Reshaping a nanobody against a Serratia tail fiber assembly protein

The starting design is a 121-residue nanobody that finds no well-defined resting place on its target, a tail fiber assembly protein from Serratia. All structures and outcomes here are computed by a model, and real binding may differ.

Target sequence: MIMKNLKNLKQYTPNEPALGTTVAYLRDEGGNDWYESQKDFSADTVKVAYDADGIIWAVARDVSMLWPINLSVAEVSEKSAPRKLSDTGTWVFNDEKIIPRTYTKEEYKAQAQAQKELLLDEANKKPRLGKLN

Starting nanobody: QVQLQESGGGVVGPGGSLRLACAFSGRTDEINLLAWFRQTPGEERDFVAAIFRSGGGKSYGDFVEGRFTITRDNAKNTVNLQMNFLKPEDTADYYCAAQTRRDGGLYFSYWGQGTQVTVSS

Modelled complex:
């Protein structure tokens, strides 16, 4: 069985939009449409959407549950999928395998700083915000 | 069903900042993905940013170049787009969109009415 791995899905405009004009269409590096390519995934596999560093941000058994903009999508057998697999950024797709993500000290520090900046950003209200509530 | 309302648009000079907010209500537990798109008259809709249901997974359009940050605020039922270092080419109507579990991941079924961002030279 050939396991599907679509690389780097990006938004595009098809010449003949098969699902209508209200759909945002994606295609992989080879020019394969995302919605047409869904047929090539096995029903019995686990699908993961992963970024350029391999970090998994979406997981589904039904490939149509994914909208993988700027991500790649791969499938693995059910028995190859870790029992605790999640879409929380703690797993990596690497060489057809799903393994736990490891963090460097620098990555740990950056995560803490990003959370602090998000809290500070909310505290620094913009004059153009409408009334809240 | 899910309702979306954008706010925070306005007029700003080049290099300026704006913070857009998208308030969502209704069956919000069904939301899988929240996104921002933008559009100028006569052009196709451009993907700006998305935040996945976990809150940790984010994606940005290539033109963003690190200038925008999408966040989700569960306490306020909002998704925010912090836009820094704005350029005239960022001028557009900005739309919030939601994909829910009922949609099966195929497309965004719910859209706000848009908020105009104008970056004037």
């Amino acid at each position: 069985m050939i396991m599907k791995n679509l690389k780097n899905l990006k938004q595009y405009t098809p010449n003949e939009p098969a699902l209508g004009t209200t759909v945002a269409y994606l295609r992989d590096e080879g020019g394969n449409d995302w919605y047409e390519s869904q047929k090539d995934f096995s029903a019995d596999t686990v699908k993961v959407a992963y970024d350029a560093d391999g970090i998994i941000w979406a997981v589904a058994r039904d490939v149509s549950m994914l909208w993988p903009i700027n991500l790649s999508v791969a499938e693995v057998s059910e028995k190859s999928a870790p029992r605790k697999l999640s879409d929380t950024g703690t797993w990596v797709f690497n060489d057809e395998k799903i393994i736990p993500r490891t963090y460097t000290k620098e990555e740990y520090k950056a995560q803490a700083q990003a959370q602090k900046e998000l809290l500070l950003d909310e505290a620094n209200k913009k004059p153009r915000l409408g009334k809240l509530n | 069903q899910v309702q979306l309302q954008e706010s925070g648009g306005g007029v700003v000079g080049p290099g300026g900042s704006l913070r857009l907010a998208c308030a969502f209500s209704g069956r919000t537990d069904e939301i899988n993905l929240l996104a921002w798109f933008r559009q100028t008259p006569g052009e196709e809709r451009d993907f700006v940013a998305a935040i996945f249901r976990s809150g940790g997974g984010k994606s940005y359009g290539d033109f963003v170049e690190g200038r925008f940050t999408i966040t989700r605020d569960n306490a306020k039922n909002t998704v925010n787009l912090q836009m820094n270092f704005l350029k005239p080419e960022d001028t557009a109507d900005y739309y919030c969109a939601a994909q829910t579990r009922r949609d099966g991941g195929l497309y965004f079924s719910y859209w706000g009415q848009g908020t105009q961002v104008t970056v004037s030279s």

Residues are numbered sequentially along each chain, without an antibody numbering scheme. Every replacement is in the nanobody, and each candidate is built on the best design so far.

The first candidate is F52H+S59G, in CDR2. Benchmarked against the starting design, it ranks lower for predicted binding. It trades a hydrophobic ring for a more polar one and removes a hydroxyl, but neither design docks reliably, so contacts cannot explain the difference. The starting design stays.

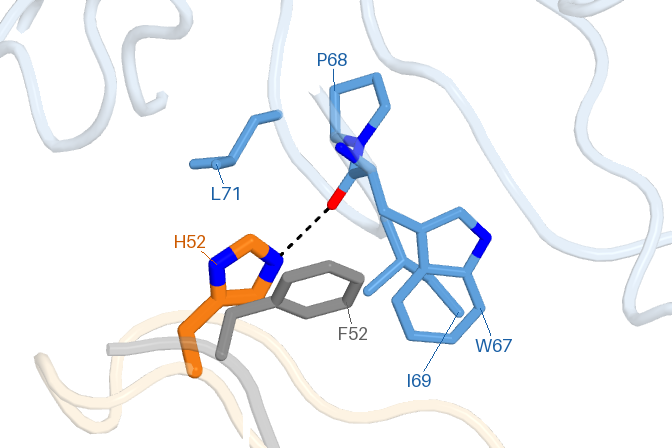
F52H near target W67, I69 and L71, with the old binder laid onto the new pose, the old side chain gray, the new one orange and target residues blue. In every panel, a dashed line is a polar contact in that particular model; the text goes by what most predictions agree on, which may be fewer bonds.

When introduced into the nanobody, L33Q+Y107F+S109M improves predicted binding. A defined pose appears, with F107 in CDR3 lying against target V23 and Y35. Nearby M109 brushes target T22 and V23, and Q33 in CDR1 grazes target W67. A more hydrophobic CDR3 plausibly suits this patch, although the three effects cannot be separated. All three are carried forward.

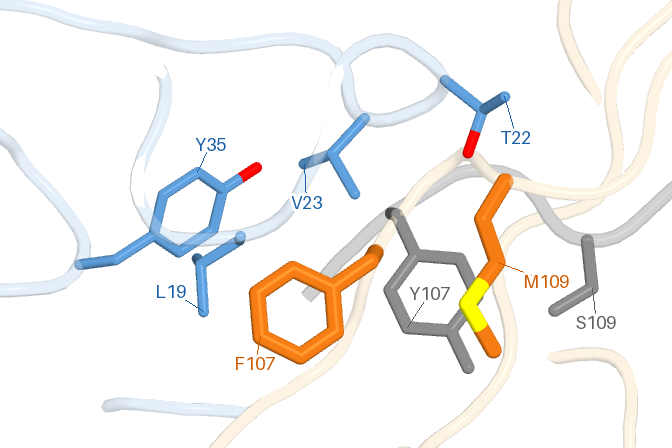
Y107F and S109M beside target L19, T22, V23 and Y35.

The nanobody with F52Y+M109S should bind less avidly than the best design so far, and its placement becomes uncertain. F52 had no lasting target contact, while M109 lightly touched target T22 and V23. Losing that nonpolar reach may matter, but the added hydroxyl at 52 could also contribute. Neither is kept.

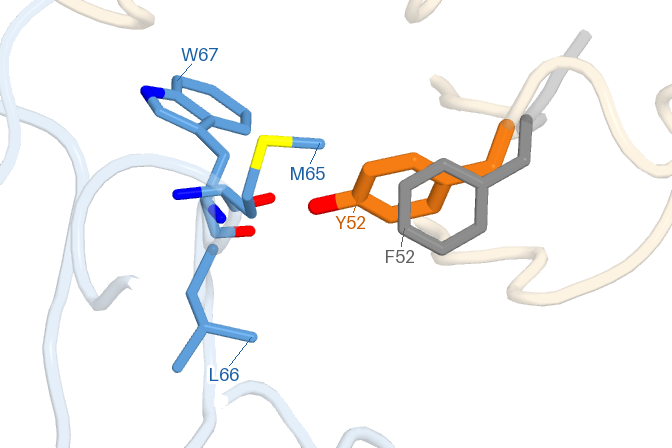
F52Y near target M65, L66 and W67, with the variant laid onto the earlier pose.

S59D+G105I ranks far lower for predicted binding and is dropped. Before the change, S59 skims target I69 and G105 in CDR3 skims target S64; afterward, no pose is dependable. A charge beside a hydrophobic residue could be costly, as could a branched side chain where glycine lets the loop bend.

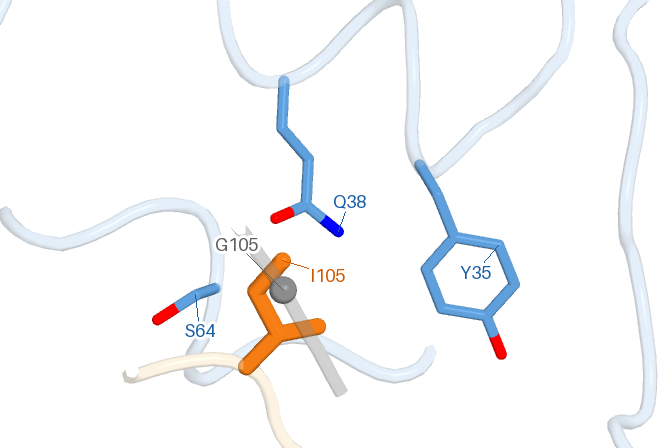
G105I near target Y35, Q38 and S64.

Introducing N32E+R101I sharply impairs predicted binding, and the pose dissolves. R101 in CDR3 had formed a salt bridge with target D62, hydrogen bonded to target S64 and rested against target M65, which N32 in CDR1 also grazed. Isoleucine cannot make those polar bonds, and glutamate may be unwelcome near the target's aspartate. The pair is discarded.

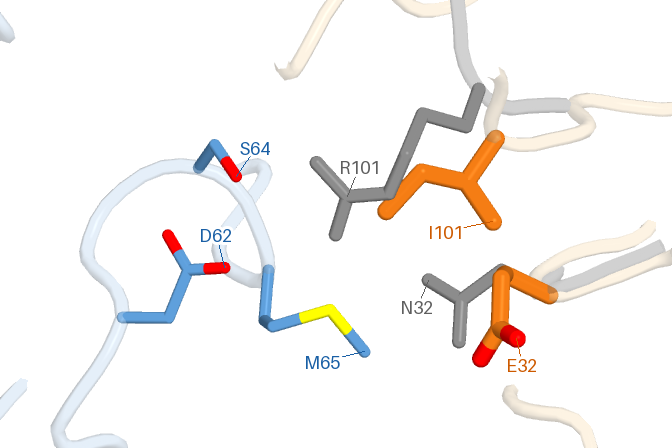
R101I and N32E near target D62, S64 and M65, with the variant laid onto the earlier pose.

With R101Q+G105S+F107W, the nanobody should bind about as avidly as the best design so far. Q101 stays against target M65 but gives up the bonds to D62 and S64, while S105 brushes target S64 as glycine did. W107 meets target Y35 but not V23, and nanobody W111 loses a hydrogen bond to the target T22 backbone. The contacts do not explain why these losses cost so little. The tie leaves the design unchanged.

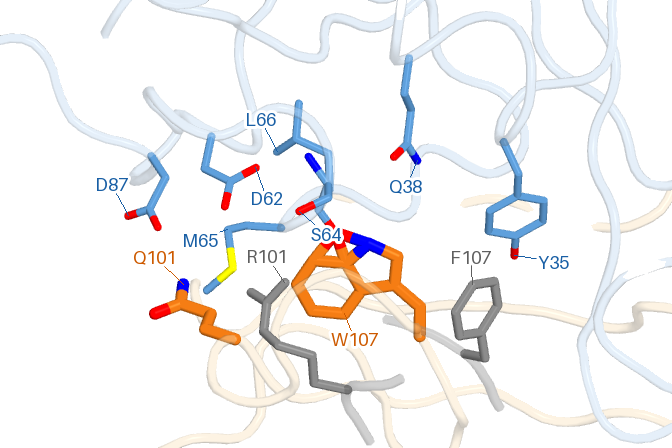
F107W and R101Q among target Y35, D62, S64, M65 and L66.

Against the best design so far, R101Q+F108T ranks higher for predicted binding. Q101 again keeps only the contact with target M65, so the salt bridge appears dispensable. Position 108 in CDR3 has no steady target contact with either side chain, but nanobody A35 now meets target W67. The smaller threonine may let the loop settle differently, though neither replacement is tested alone. Both are kept.

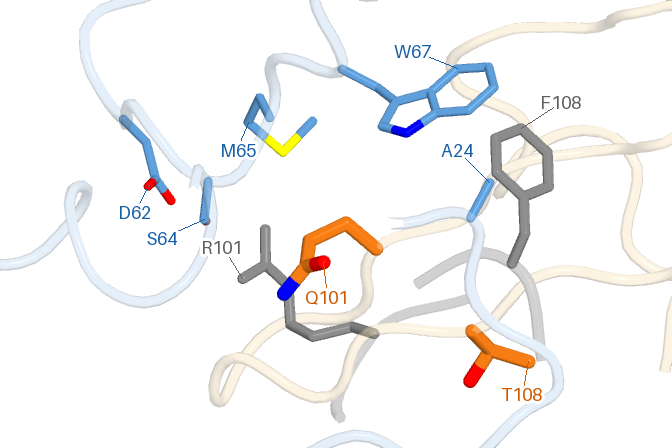
R101Q and F108T with target A24, D62, S64, M65 and W67.

In this background, the CDR3 pair Q99K+M109Y impairs predicted binding. K99 lies against target W67, as Q99 did. M109 had covered target V23, A24 and W67; tyrosine loses A24 but adds a hydrogen bond to W67. Nanobody F107 meanwhile shifts from target V23 to S64. The new bond may not repay disturbed hydrophobic packing or a partly buried charge, and the pair is set aside.

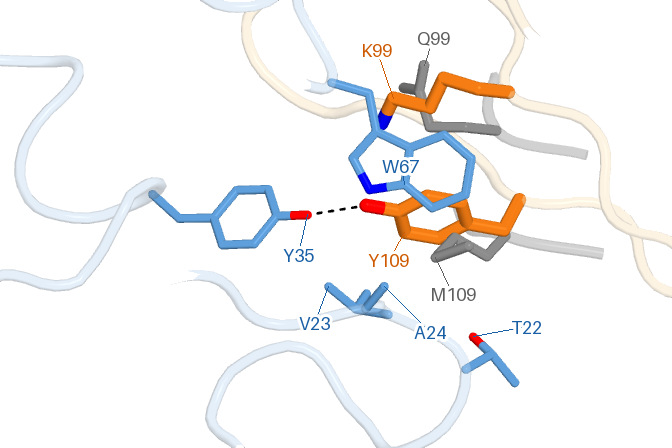
M109Y and Q99K beside target T22, V23, A24, Y35 and W67.

The nanobody with Q99E+F107L should bind far less avidly, and it no longer docks convincingly. Q99 had leaned on target W67, and F107 had spanned target V23, Y35 and W67. Leucine lacks the broad ring that fits among these residues, and glutamate brings charge to a largely nonpolar spot; either could account for the drop. Both are rejected.

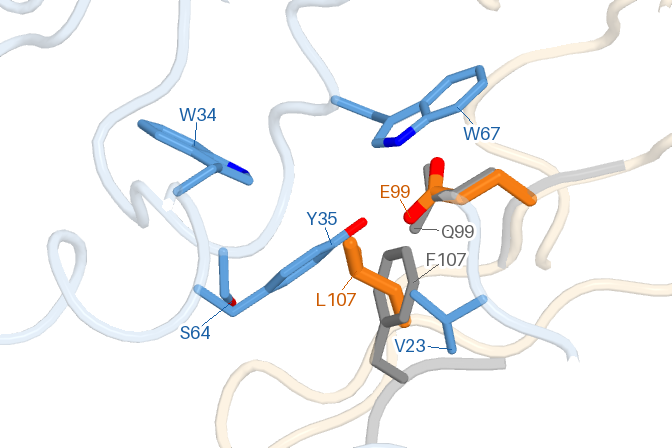
F107L and Q99E near target V23, Y35 and W67, with the variant laid onto the earlier pose.

The CDR2 candidate S54E+G56Y+S59M ranks far lower for predicted binding, with no reliable pose. S54 had grazed target D87, G56 had grazed target W57, and S59 had hydrogen bonded to the target I69 backbone. Methionine has no hydroxyl for such a bond, glutamate may repel D87, and tyrosine may crowd W57. None is retained.

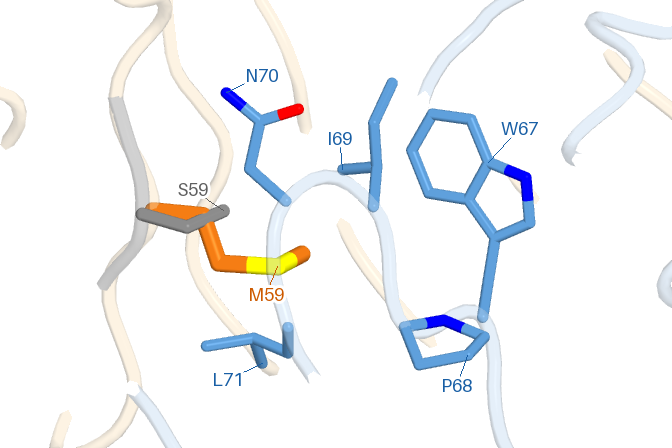
S59M near target W67, I69, N70 and L71, with the variant laid onto the earlier pose.

Introducing F52L+K58R greatly impairs predicted binding and leaves the placement unresolved. In the best design so far, F52 nestles against target W57, A58 and L71, while its CDR2 neighbor K58 makes no lasting contact. Loss of the ring therefore seems the likelier cause, although arginine is not ruled out. F52 and K58 stay.

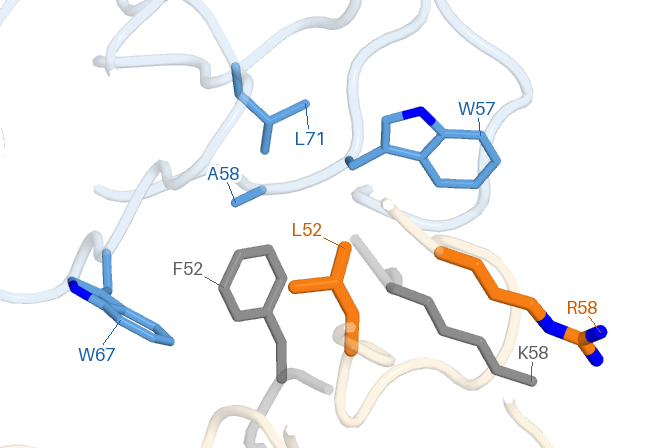
F52L and K58R near target W57, A58, W67 and L71.

With G57L+F107M, the nanobody should bind far less avidly. L57 in CDR2 presses against target W57 and L71, where glycine only skimmed W57. However, M107 gives up the ring's contacts with target V23, Y35 and W67, merely brushing S64 and L66. Nanobody A35 also leaves target W67, and framework F47 leaves target N70. The local gain seems to be outweighed by these wider losses, and the pair is dropped.

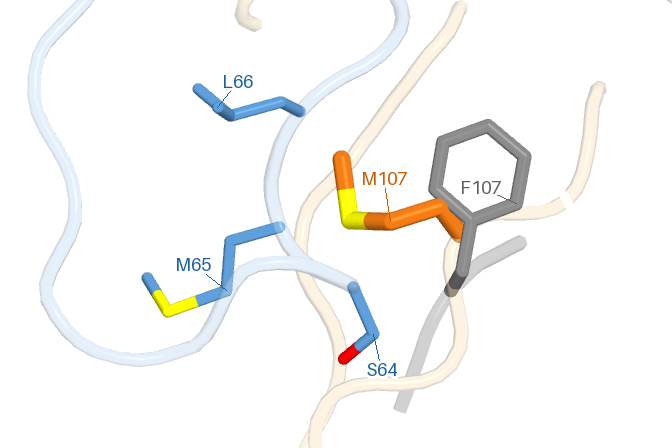
F107M near target S64, M65 and L66, with the old binder laid onto the new pose.

Q33I+A50W+Q101E ranks far lower for predicted binding and has no settled pose. Q33 had rested on target W67, A50 in CDR2 had lightly touched target W67 and I69, and Q101 had met target M65. Tryptophan may not fit in alanine's space, and E101 could repel target D62. The cause is not isolated, and all three are discarded.

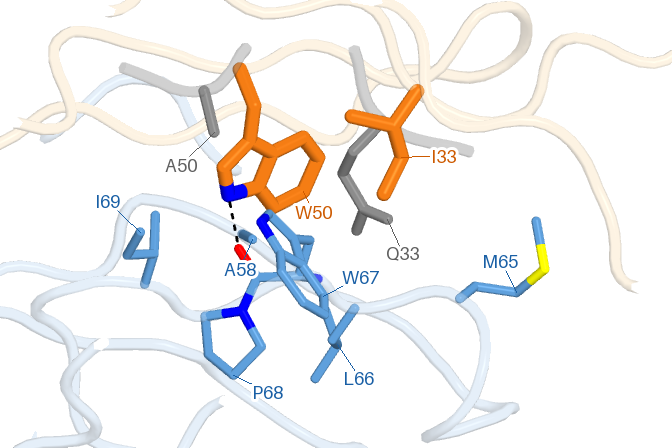
A50W and Q33I near target M65, W67, P68 and I69.

Introduced alone, Q99Y greatly improves predicted binding. Glutamine touched target W67; tyrosine keeps that contact, adds target A24 and Q11, and hydrogen bonds to Q11. A ring with a polar tip appears well matched to this mixed surface. The pose shifts, so that nanobody Q101 hydrogen bonds to the target S64 backbone, L106 meets target Y35, and the F107 backbone pairs with that of target A24. Nanobody A35 and F37 leave target W67, and F37 also leaves A24. Q99Y is carried forward.

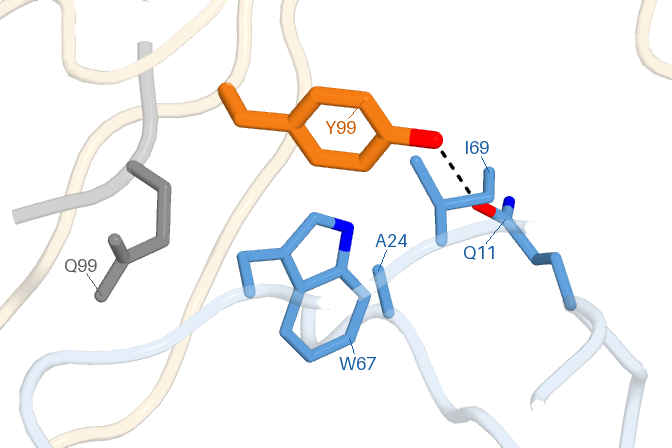
Q99Y among target Q11, A24, W67 and I69.

The nanobody with T100V+Q101R should bind more avidly than the best design so far. The restored arginine keeps the hydrogen bond to the target S64 backbone, bonds further to S64 and lies along target M65, without regaining its salt bridge. Nanobody Y99 loses its packing against target Q11. Position 100 in CDR3 makes no steady contact before or after, so any effect of valine is probably indirect. Arginine's reach may suit the shifted pose, but the two share the credit and both are kept.

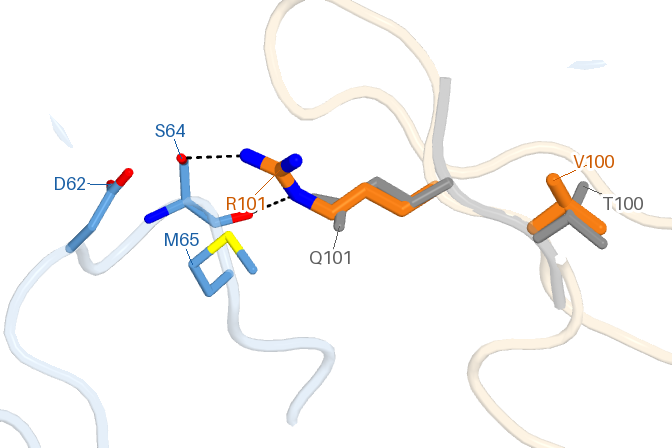
Q101R and T100V near target D62, S64 and M65.

Benchmarked against that design, S54Q+R101T+G105Y ranks far lower for predicted binding. Q54 grazes target D87 just as serine did. T101 still meets target M65 but loses the hydrogen bonds to S64, probably because it is too short. Y105 loses glycine's light contacts with target Y35 and S64 and may distort the loop. None is adopted.

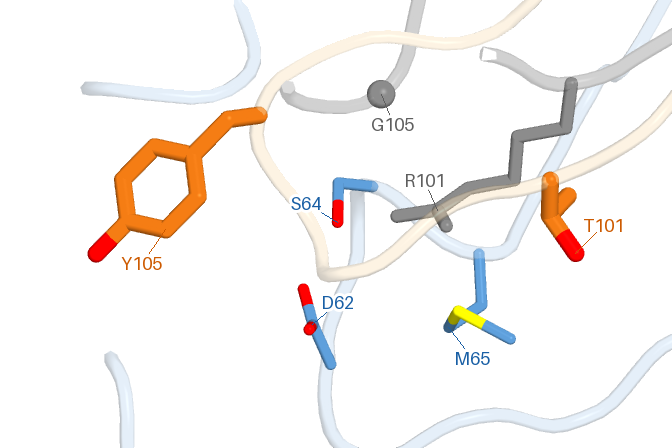
R101T and G105Y near target D62, S64 and M65.

The best design overall carries L33Q+Q99Y+T100V+Y107F+F108T+S109M, with R101 back as it began. It ranks far above the starting design for predicted binding, and its modelled interface is well defined.

Final nanobody: QVQLQESGGGVVGPGGSLRLACAFSGRTDEINQLAWFRQTPGEERDFVAAIFRSGGGKSYGDFVEGRFTITRDNAKNTVNLQMNFLKPEDTADYYCAAYVRRDGGLFTMYWGQGTQVTVSS

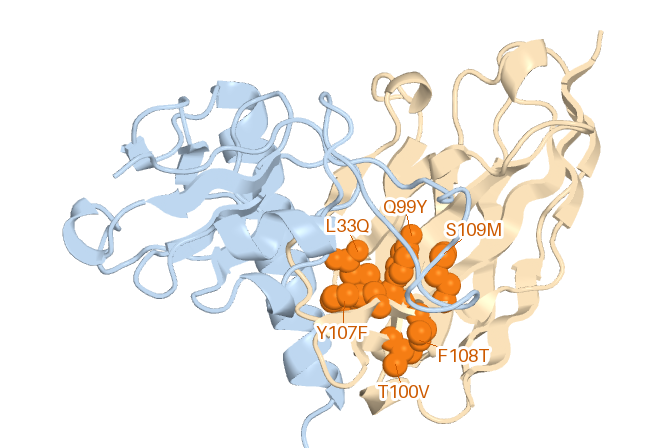
The whole final complex, with the target pale blue, the nanobody pale orange and side chains that differ from the start as orange spheres.

The predictions favor a CDR3 that covers the target's hydrophobic surface around A24, Y35 and W67 and secures it with hydrogen bonds. The clearest preference is tyrosine at nanobody position 99, which lies on target A24 and W67 and bonds to Q11. An aromatic ring is favored at 107, where phenylalanine meets target L66 and W67 while its backbone bonds to A24 and Y35. Beside it, L106 covers target Y35, T108 rests on target T22 and V23, and M109 touches target A24 and pairs backbones with T22. Position 101 favors a long hydrogen-bond donor, arginine or glutamine, reaching target S64.

Outside CDR3, the modelled interface uses Q33 against target W67, the F52 ring against target A58, and a small polar S59 bonded to the target I69 backbone. In the framework, F37 meets target Q11, F47 meets target I69 and N70, and the nanobody's D62 forms a salt bridge with target K10.

The predictions disfavor charge at 99, acidic or branched side chains at 101, nonaromatic residues at 107, replacing F52 or S59, and bulk at 50 or 105. These cautions come from combined replacements, so each is less certain than the preference for Y99.